The antibody covers a largely helical surface of a UPF0033 domain-containing protein from Actinomycetes. One helix presents hydrophobic side chains followed by a lysine and an asparagine, a second adds a methionine and an arginine, and loops form the rim.

Target sequence: MSHVVDARGKRCPLPVIMLAKLAANQPPGTRIEVLADDPAAAVDIPAWCRMRGHTFVAAAGDAYTVELKG

Starting antibody Fv: VH: QVQLVQSGAEVKKPGASVKVSCKASGYTFTDALINWVRQAPGQGLEWMGWISPYYGLPNYAQKVQGRVTMTADTSTSTAYMDLRSLRSDDTAVYYCARELLFPQPEYDSVWGQGTTVTVSS VL: DIVMTQTPLSLSVTPGQPASISCKSSQSLLLSPGYYMLYWYLQKPGQPPQLLIYKASNRASGVPDRFSGSGSGTDFTLKISRVEAEDVGIYYCMQDLALTYTFGQGTKVEIK

The two are predicted to dock like this:
Amino acid sequence: MSHVVDARGKRCPLPVIMLAKLAANQPPGTRIEVLADDPAAAVDIPAWCRMRGHTFVAAAGDAYTVELKG
Amino acid sequence: QVQLVQSGAEVKKPGASVKVSCKASGYTFTDALINWVRQAPGQGLEWMGWISPYYGLPNYAQKVQGRVTMTADTSTSTAYMDLRSLRSDDTAVYYCARELLFPQPEYDSVWGQGTTVTVSS
Amino acid sequence: DIVMTQTPLSLSVTPGQPASISCKSSQSLLLSPGYYMLYWYLQKPGQPPQLLIYKASNRASGVPDRFSGSGSGTDFTLKISRVEAEDVGIYYCMQDLALTYTFGQGTKVEIK
Repeated sequence: MSHVVDARGKRCPLPVIMLAKLAANQPPGTRIEVLADDPAAAVDIPAWCRMRGHTFVAAAGDAYTVELKG
Repeated sequence: QVQLVQSGAEVKKPGASVKVSCKASGYTFTDALINWVRQAPGQGLEWMGWISPYYGLPNYAQKVQGRVTMTADTSTSTAYMDLRSLRSDDTAVYYCARELLFPQPEYDSVWGQGTTVTVSS
Repeated sequence: DIVMTQTPLSLSVTPGQPASISCKSSQSLLLSPGYYMLYWYLQKPGQPPQLLIYKASNRASGVPDRFSGSGSGTDFTLKISRVEAEDVGIYYCMQDLALTYTFGQGTKVEIK
């Protein structure tokens, strides 16, 4: 099952906070797709990944894919 | 070891403001949200909002939107809740509570001891 | 806002007997498969609330195994297999799915 966070309509930094709440107890290697239409998400989600040691996998339109590292 | 210590009780008149502090210790202050929850006498718990110390950004419950300001001072690891234009129905115990945003081996809950605010003529 | 409805609002239990509290939400609390944003708190007299159950079914640190949480979607249950005197207080369910938090009305548990 894929993990999807629908943060469309939310302004920065709410998409990253929603992502963090889902990620908190997920196992390593979990892939999460974040749907966000705030342009700041393009900066904030990759920055969150770098700060936490996660992998930023891809962005396509409003969809951002990350992979959790253990 | 993880603690949230709140400021002391307040007695206020209608129309005044109150600022409650919540000092955090024993963890990295910017790793968590601080939630504010109040409880009127004999009533249930009412969420008021949270502050992200990392981003300096609050999120408020609709009922208190416009009357509340939540802030965080990372240099002192202290969160503040400022409630303005007080009414008698703002009489309550005000709690702060930590919410971690990062993976942890165990999920635990840390609440402050509560701050009684009494609003009376 | 997501409305949380608890039943019953009051419960009087003989010591050693089971208790069950229902919490219903106005919309699904599913964030992702197997991941429900539903929490149970106990507030003992004169104390701040303490977490019992997180994410519907996980016991918080130090919570006895007589407490269990279950449910999915909109329907959740807290069970106490054998009520003890120290379990007296008000039980709240809470959700945090959409970054706003709402509590149920509370269920007061008393010993007969």

Residues are numbered sequentially along each chain, without an antibody numbering scheme. Every structure here is a model, and every statement about binding is a prediction drawn from it, not a measurement. Each round makes a change to the template, meaning the best design so far.

In the first round, heavy-chain L101Y is predicted to be severely damaging. Leu101 in CDR-H3 lies against target Lys21, and with tyrosine there the antibody has no reliable placement. The larger, rigid ring probably does not fit the space that leucine fills.

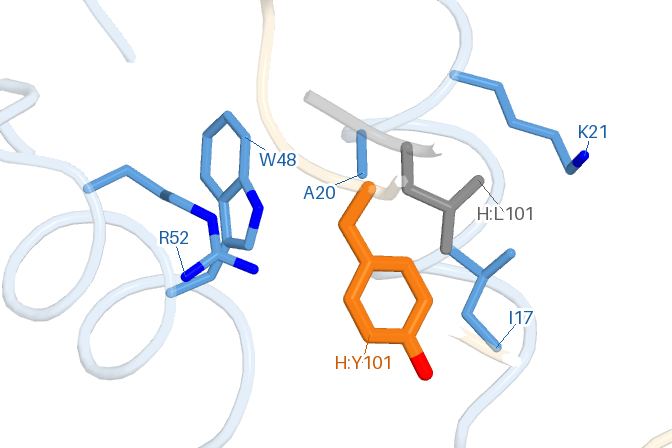
Heavy-chain L101Y near target Ile17, Ala20 and Lys21, with the old side chain gray, the new one orange and target residues blue. These views use one predicted model apiece and draw its polar contacts as dashes; some don't hold up in repeat predictions, and the text doesn't count them.

Light-chain Y35S leaves computed binding about level, so the template stays. Tyr35 in CDR-L1 grazes target Asn25 and Gln26, while serine grazes only Asn25. Nearby, light-chain Leu31 gains contact with target Asn25, and light-chain Ser32 moves its hydrogen bond from target His3 to Gln26. The loop seems able to adjust to losing the ring.

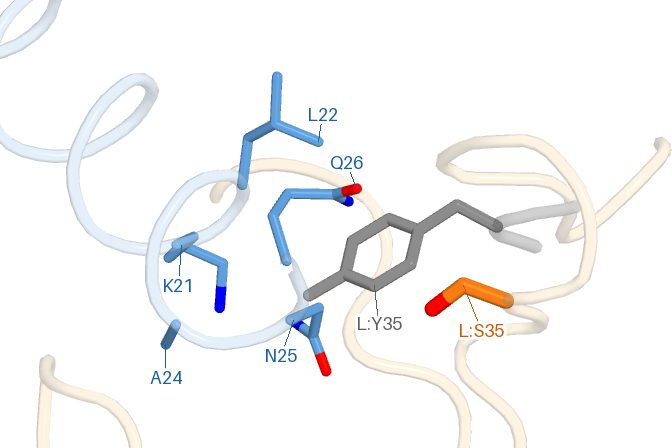
Light-chain Y35S beside target Asn25 and Gln26.

Light-chain P33L is predicted to be tolerated, without a gain, and is not kept. Proline and leucine at this CDR-L1 position both rest on target Met1, which suggests that the contact does not need proline's constrained backbone.

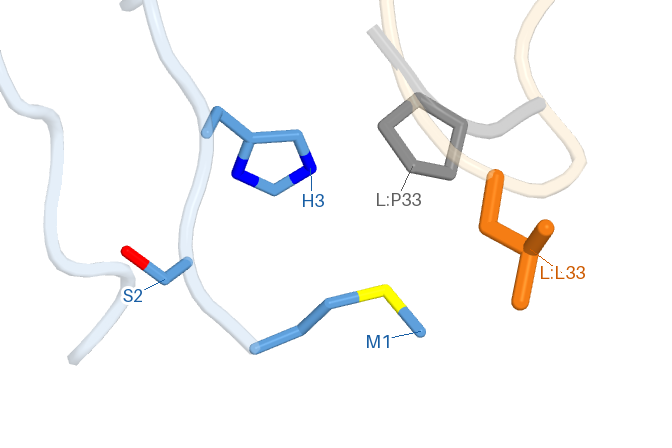
Light-chain P33L with target Met1, Ser2 and His3.

With heavy-chain F102I, computed binding goes up sharply, and the variant becomes the template. Phe102 in CDR-H3 leans on target Arg52, whereas isoleucine only brushes Arg52 and Ala24. These lighter contacts do not explain the gain, though a smaller hydrophobic side chain may be easier to accommodate.

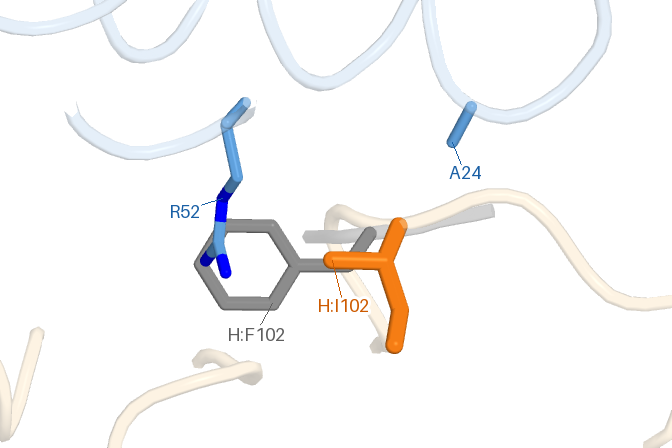
Heavy-chain F102I with target Ala24 and Arg52.

Heavy-chain Y55N is expected to hurt badly. Tyr55 in CDR-H2 covers target Pro13 and Ile17, and the asparagine variant yields no dependable model of the complex. A short polar amide is presumably a poor substitute for a ring over this hydrophobic patch.

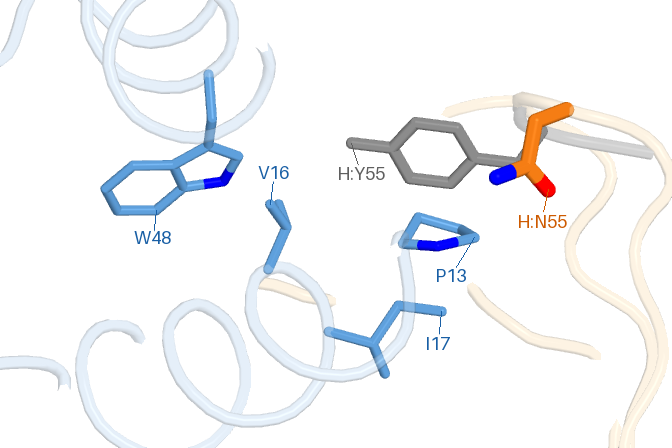
Heavy-chain Y55N laid onto the template's pose, near target Pro13, Val16 and Ile17.

The next round, heavy-chain I102E, sends computed binding far down. Where isoleucine made glancing contacts, glutamate lies along target Arg52 and forms a salt bridge with it, and heavy-chain Tyr55 also reaches target Val16. The contacts look favorable, but stripping water from the carboxylate may cost more than the ion pair returns.

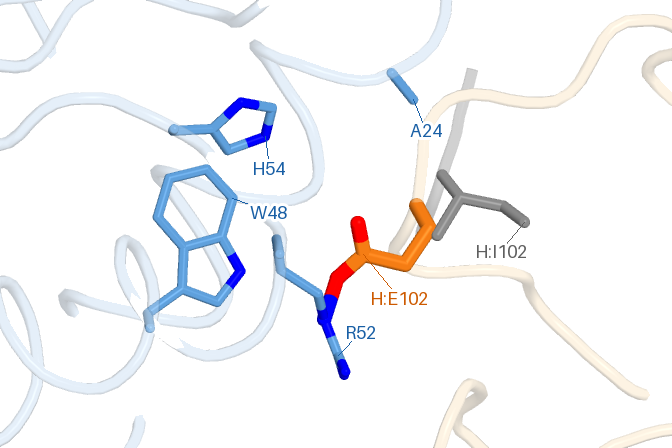
Heavy-chain I102E among target Ala24, Trp48, Arg52 and His54.

Heavy-chain Y107T is predicted to be highly damaging. Tyr107 only skims target Asn25, yet the threonine variant cannot be placed with confidence. So slight a contact cannot account for this, and the ring may instead support the shape of CDR-H3.

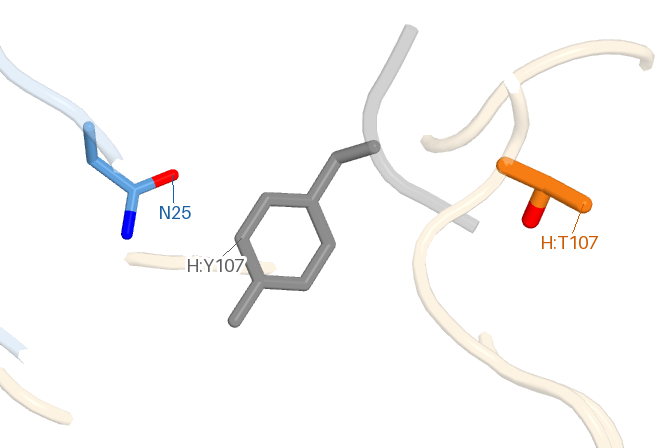
Heavy-chain Y107T laid onto the template's pose, beside target Asn25.

Computed binding goes down steeply with heavy-chain E99Y. Glu99 in CDR-H3 forms a salt bridge with target Lys21, while the tyrosine variant finds no convincing binding mode. Removing the lysine's countercharge and adding bulk could both contribute.

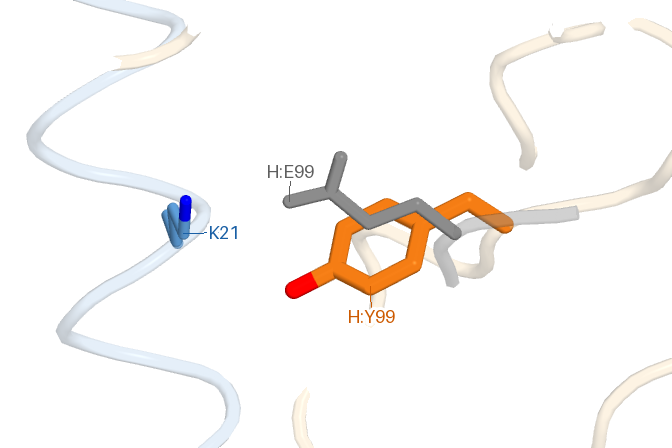
Heavy-chain E99Y with target Lys21.

Heavy-chain D31Q is expected to hurt greatly. Asp31 in CDR-H1 makes a salt bridge with target Arg52, which the neutral glutamine hardly contacts. Polarity alone appears insufficient here, and the negative charge is likely what matters.

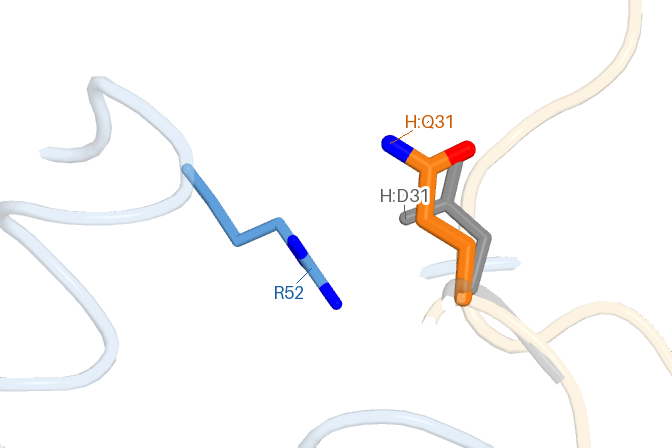
Heavy-chain D31Q with target Arg52.

Light-chain A98G is predicted to be advantageous and joins heavy-chain F102I in the template. Ala98 in CDR-L3 scarcely reaches target Lys21, but glycine hydrogen-bonds to it through the backbone, and light-chain Asp96 gains a backbone hydrogen bond to the same lysine. Losing the methyl group plausibly lets the loop turn its carbonyls toward the amine.

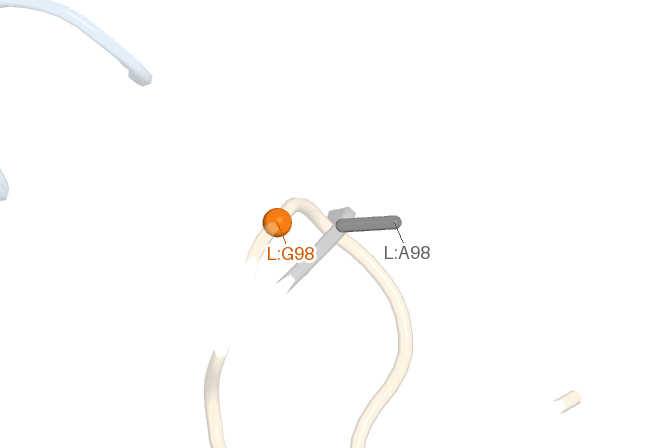
Light-chain A98G, with no target residue close enough to be drawn.

Heavy-chain I102V makes little difference to computed binding, and isoleucine stays. Valine sits against target Arg52, where isoleucine lightly touched Arg52 and Ala24. Taken with phenylalanine and glutamate, this suggests a preference for a compact, branched hydrophobic residue.

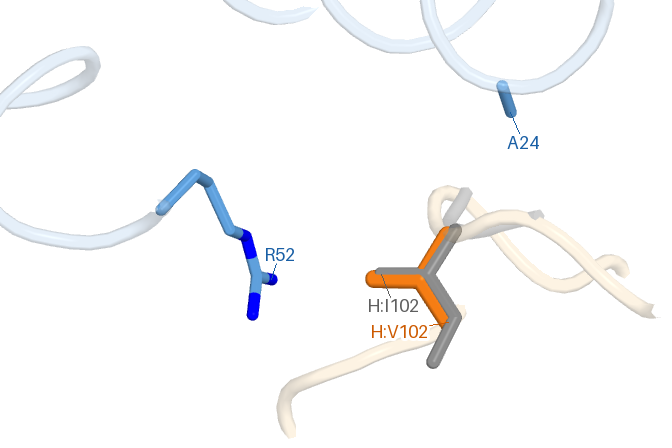
Heavy-chain I102V with target Ala24 and Arg52.

For heavy-chain W50L, the prediction is severe damage. Trp50 in CDR-H2 spans target Leu14 and Ile17, and with leucine the antibody's position becomes uncertain. Leucine is hydrophobic too, so the breadth of the indole is probably what is missed.

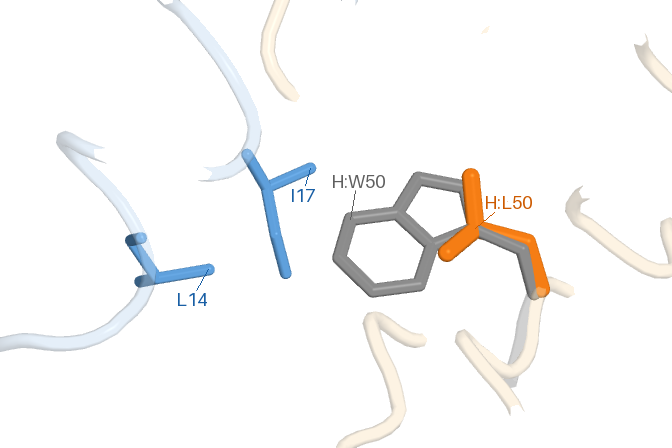
Heavy-chain W50L laid onto the template's pose, with target Leu14 and Ile17.

Heavy-chain Y54M is predicted to be tolerated but no better, leaving the template as it is. Both residues at this CDR-H2 position contact target Met51, so an aromatic ring seems optional. The backbone hydrogen bond from light-chain Gly98 to target Lys21 disappears with no evident net cost.

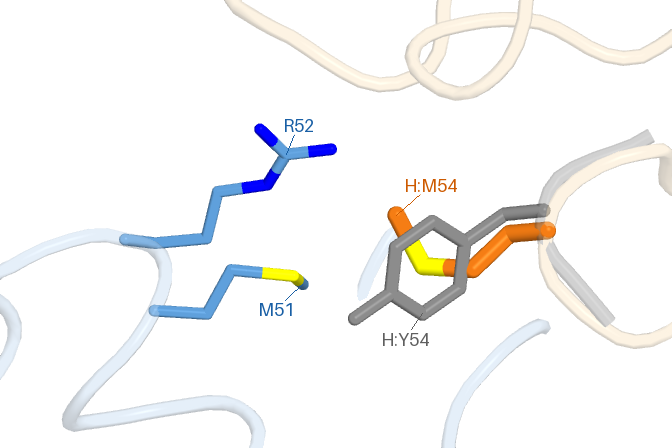
Heavy-chain Y54M with target Met51 and Arg52.

Light-chain Y35I is expected to help and is carried forward. In the template, Tyr35 hydrogen-bonds to the backbone of target Asn25. Isoleucine nestles against that residue instead, and light-chain Met37 joins it. Contacts are lost between heavy-chain Leu101 and target Lys21, light-chain Pro33 and target Met1, and light-chain Leu99 and target Lys10. Since serine brought no gain on an earlier template, the benefit may come from branched hydrophobic character more than from removing the ring.

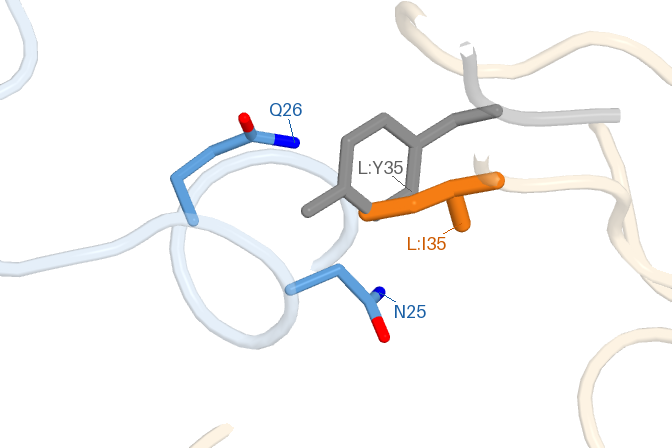
Light-chain Y35I with target Asn25 and Gln26.

Heavy-chain S52W drives computed binding down heavily. Ser52 in CDR-H2 just reaches target Ile17, whereas tryptophan presses on Val16, Ile17, Trp48 and Met51. Heavy-chain Asp31, Leu33 and Tyr55 gain contacts with target Arg52, Ile17 and Asp44, respectively. However, heavy-chain Tyr55 loses target Ile17, heavy-chain Leu57 loses target Leu14, and light-chain Met37 loses target Asn25. The indole seems to wedge in at the expense of the existing fit.

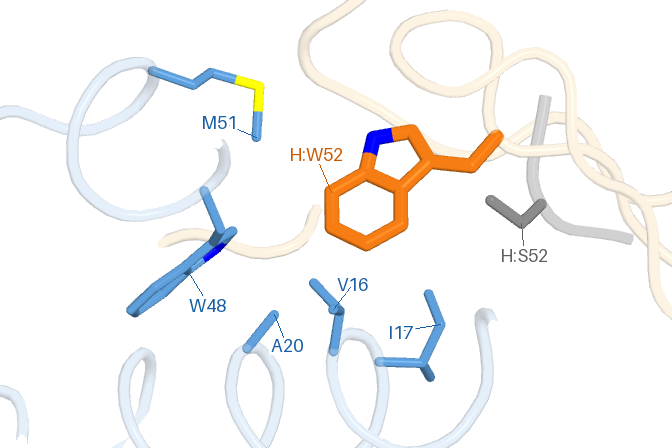
Heavy-chain S52W among target Val16, Ile17, Trp48 and Met51.

Light-chain I35V is predicted to be neutral, and isoleucine is retained. Valine touches target Asn25 more faintly than isoleucine does, so the type of side chain may matter more than the closeness of that contact.

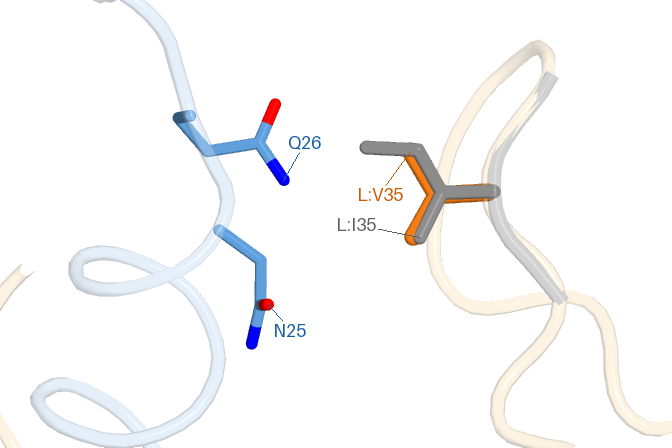
Light-chain I35V with target Asn25 and Gln26.

The best design of the series carries heavy-chain F102I and light-chain Y35I+A98G. It is predicted to bind far better than the start, and its interface is modelled with confidence.

Final sequence: VH: QVQLVQSGAEVKKPGASVKVSCKASGYTFTDALINWVRQAPGQGLEWMGWISPYYGLPNYAQKVQGRVTMTADTSTSTAYMDLRSLRSDDTAVYYCARELLIPQPEYDSVWGQGTTVTVSS VL: DIVMTQTPLSLSVTPGQPASISCKSSQSLLLSPGIYMLYWYLQKPGQPPQLLIYKASNRASGVPDRFSGSGSGTDFTLKISRVEAEDVGIYYCMQDLGLTYTFGQGTKVEIK

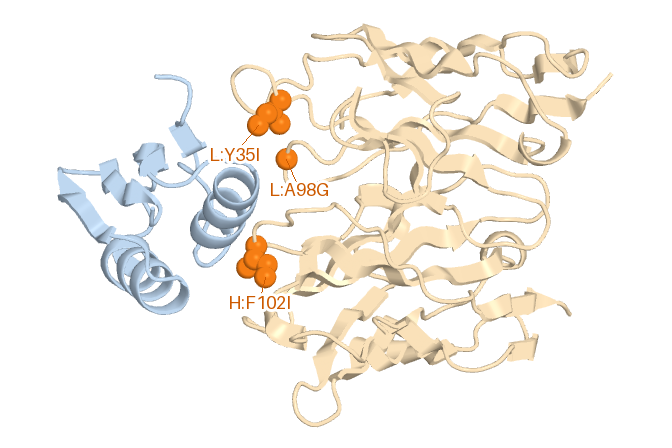
The whole final complex, with the target pale blue, the antibody pale orange and side chains that differ from the start as orange spheres.

The predictions favor a binder that covers target Pro13, Leu14 and Ile17 with broad aromatic rings, here heavy-chain Trp50 and Tyr55, while keeping heavy-chain position 52 small. They favor acidic partners for the target's positive charges: heavy-chain Glu99 for Lys21 and heavy-chain Asp31 for Arg52. Glycine at light-chain position 98 adds backbone hydrogen bonding to that lysine. Isoleucine or valine suits both heavy-chain position 102, beside target Arg52, and light-chain position 35, beside target Asn25. Heavy-chain position 54 and light-chain position 33 each accept the hydrophobic alternative tried.

The predictions disfavor large rings at heavy-chain positions 52, 99, 101 and 102, neutralizing either heavy-chain acid, and placing glutamate at position 102. They also argue against trimming heavy-chain Trp50, Tyr55 or Tyr107, even though the last hardly meets the target. On this surface, added contacts alone are a poor guide to computed binding.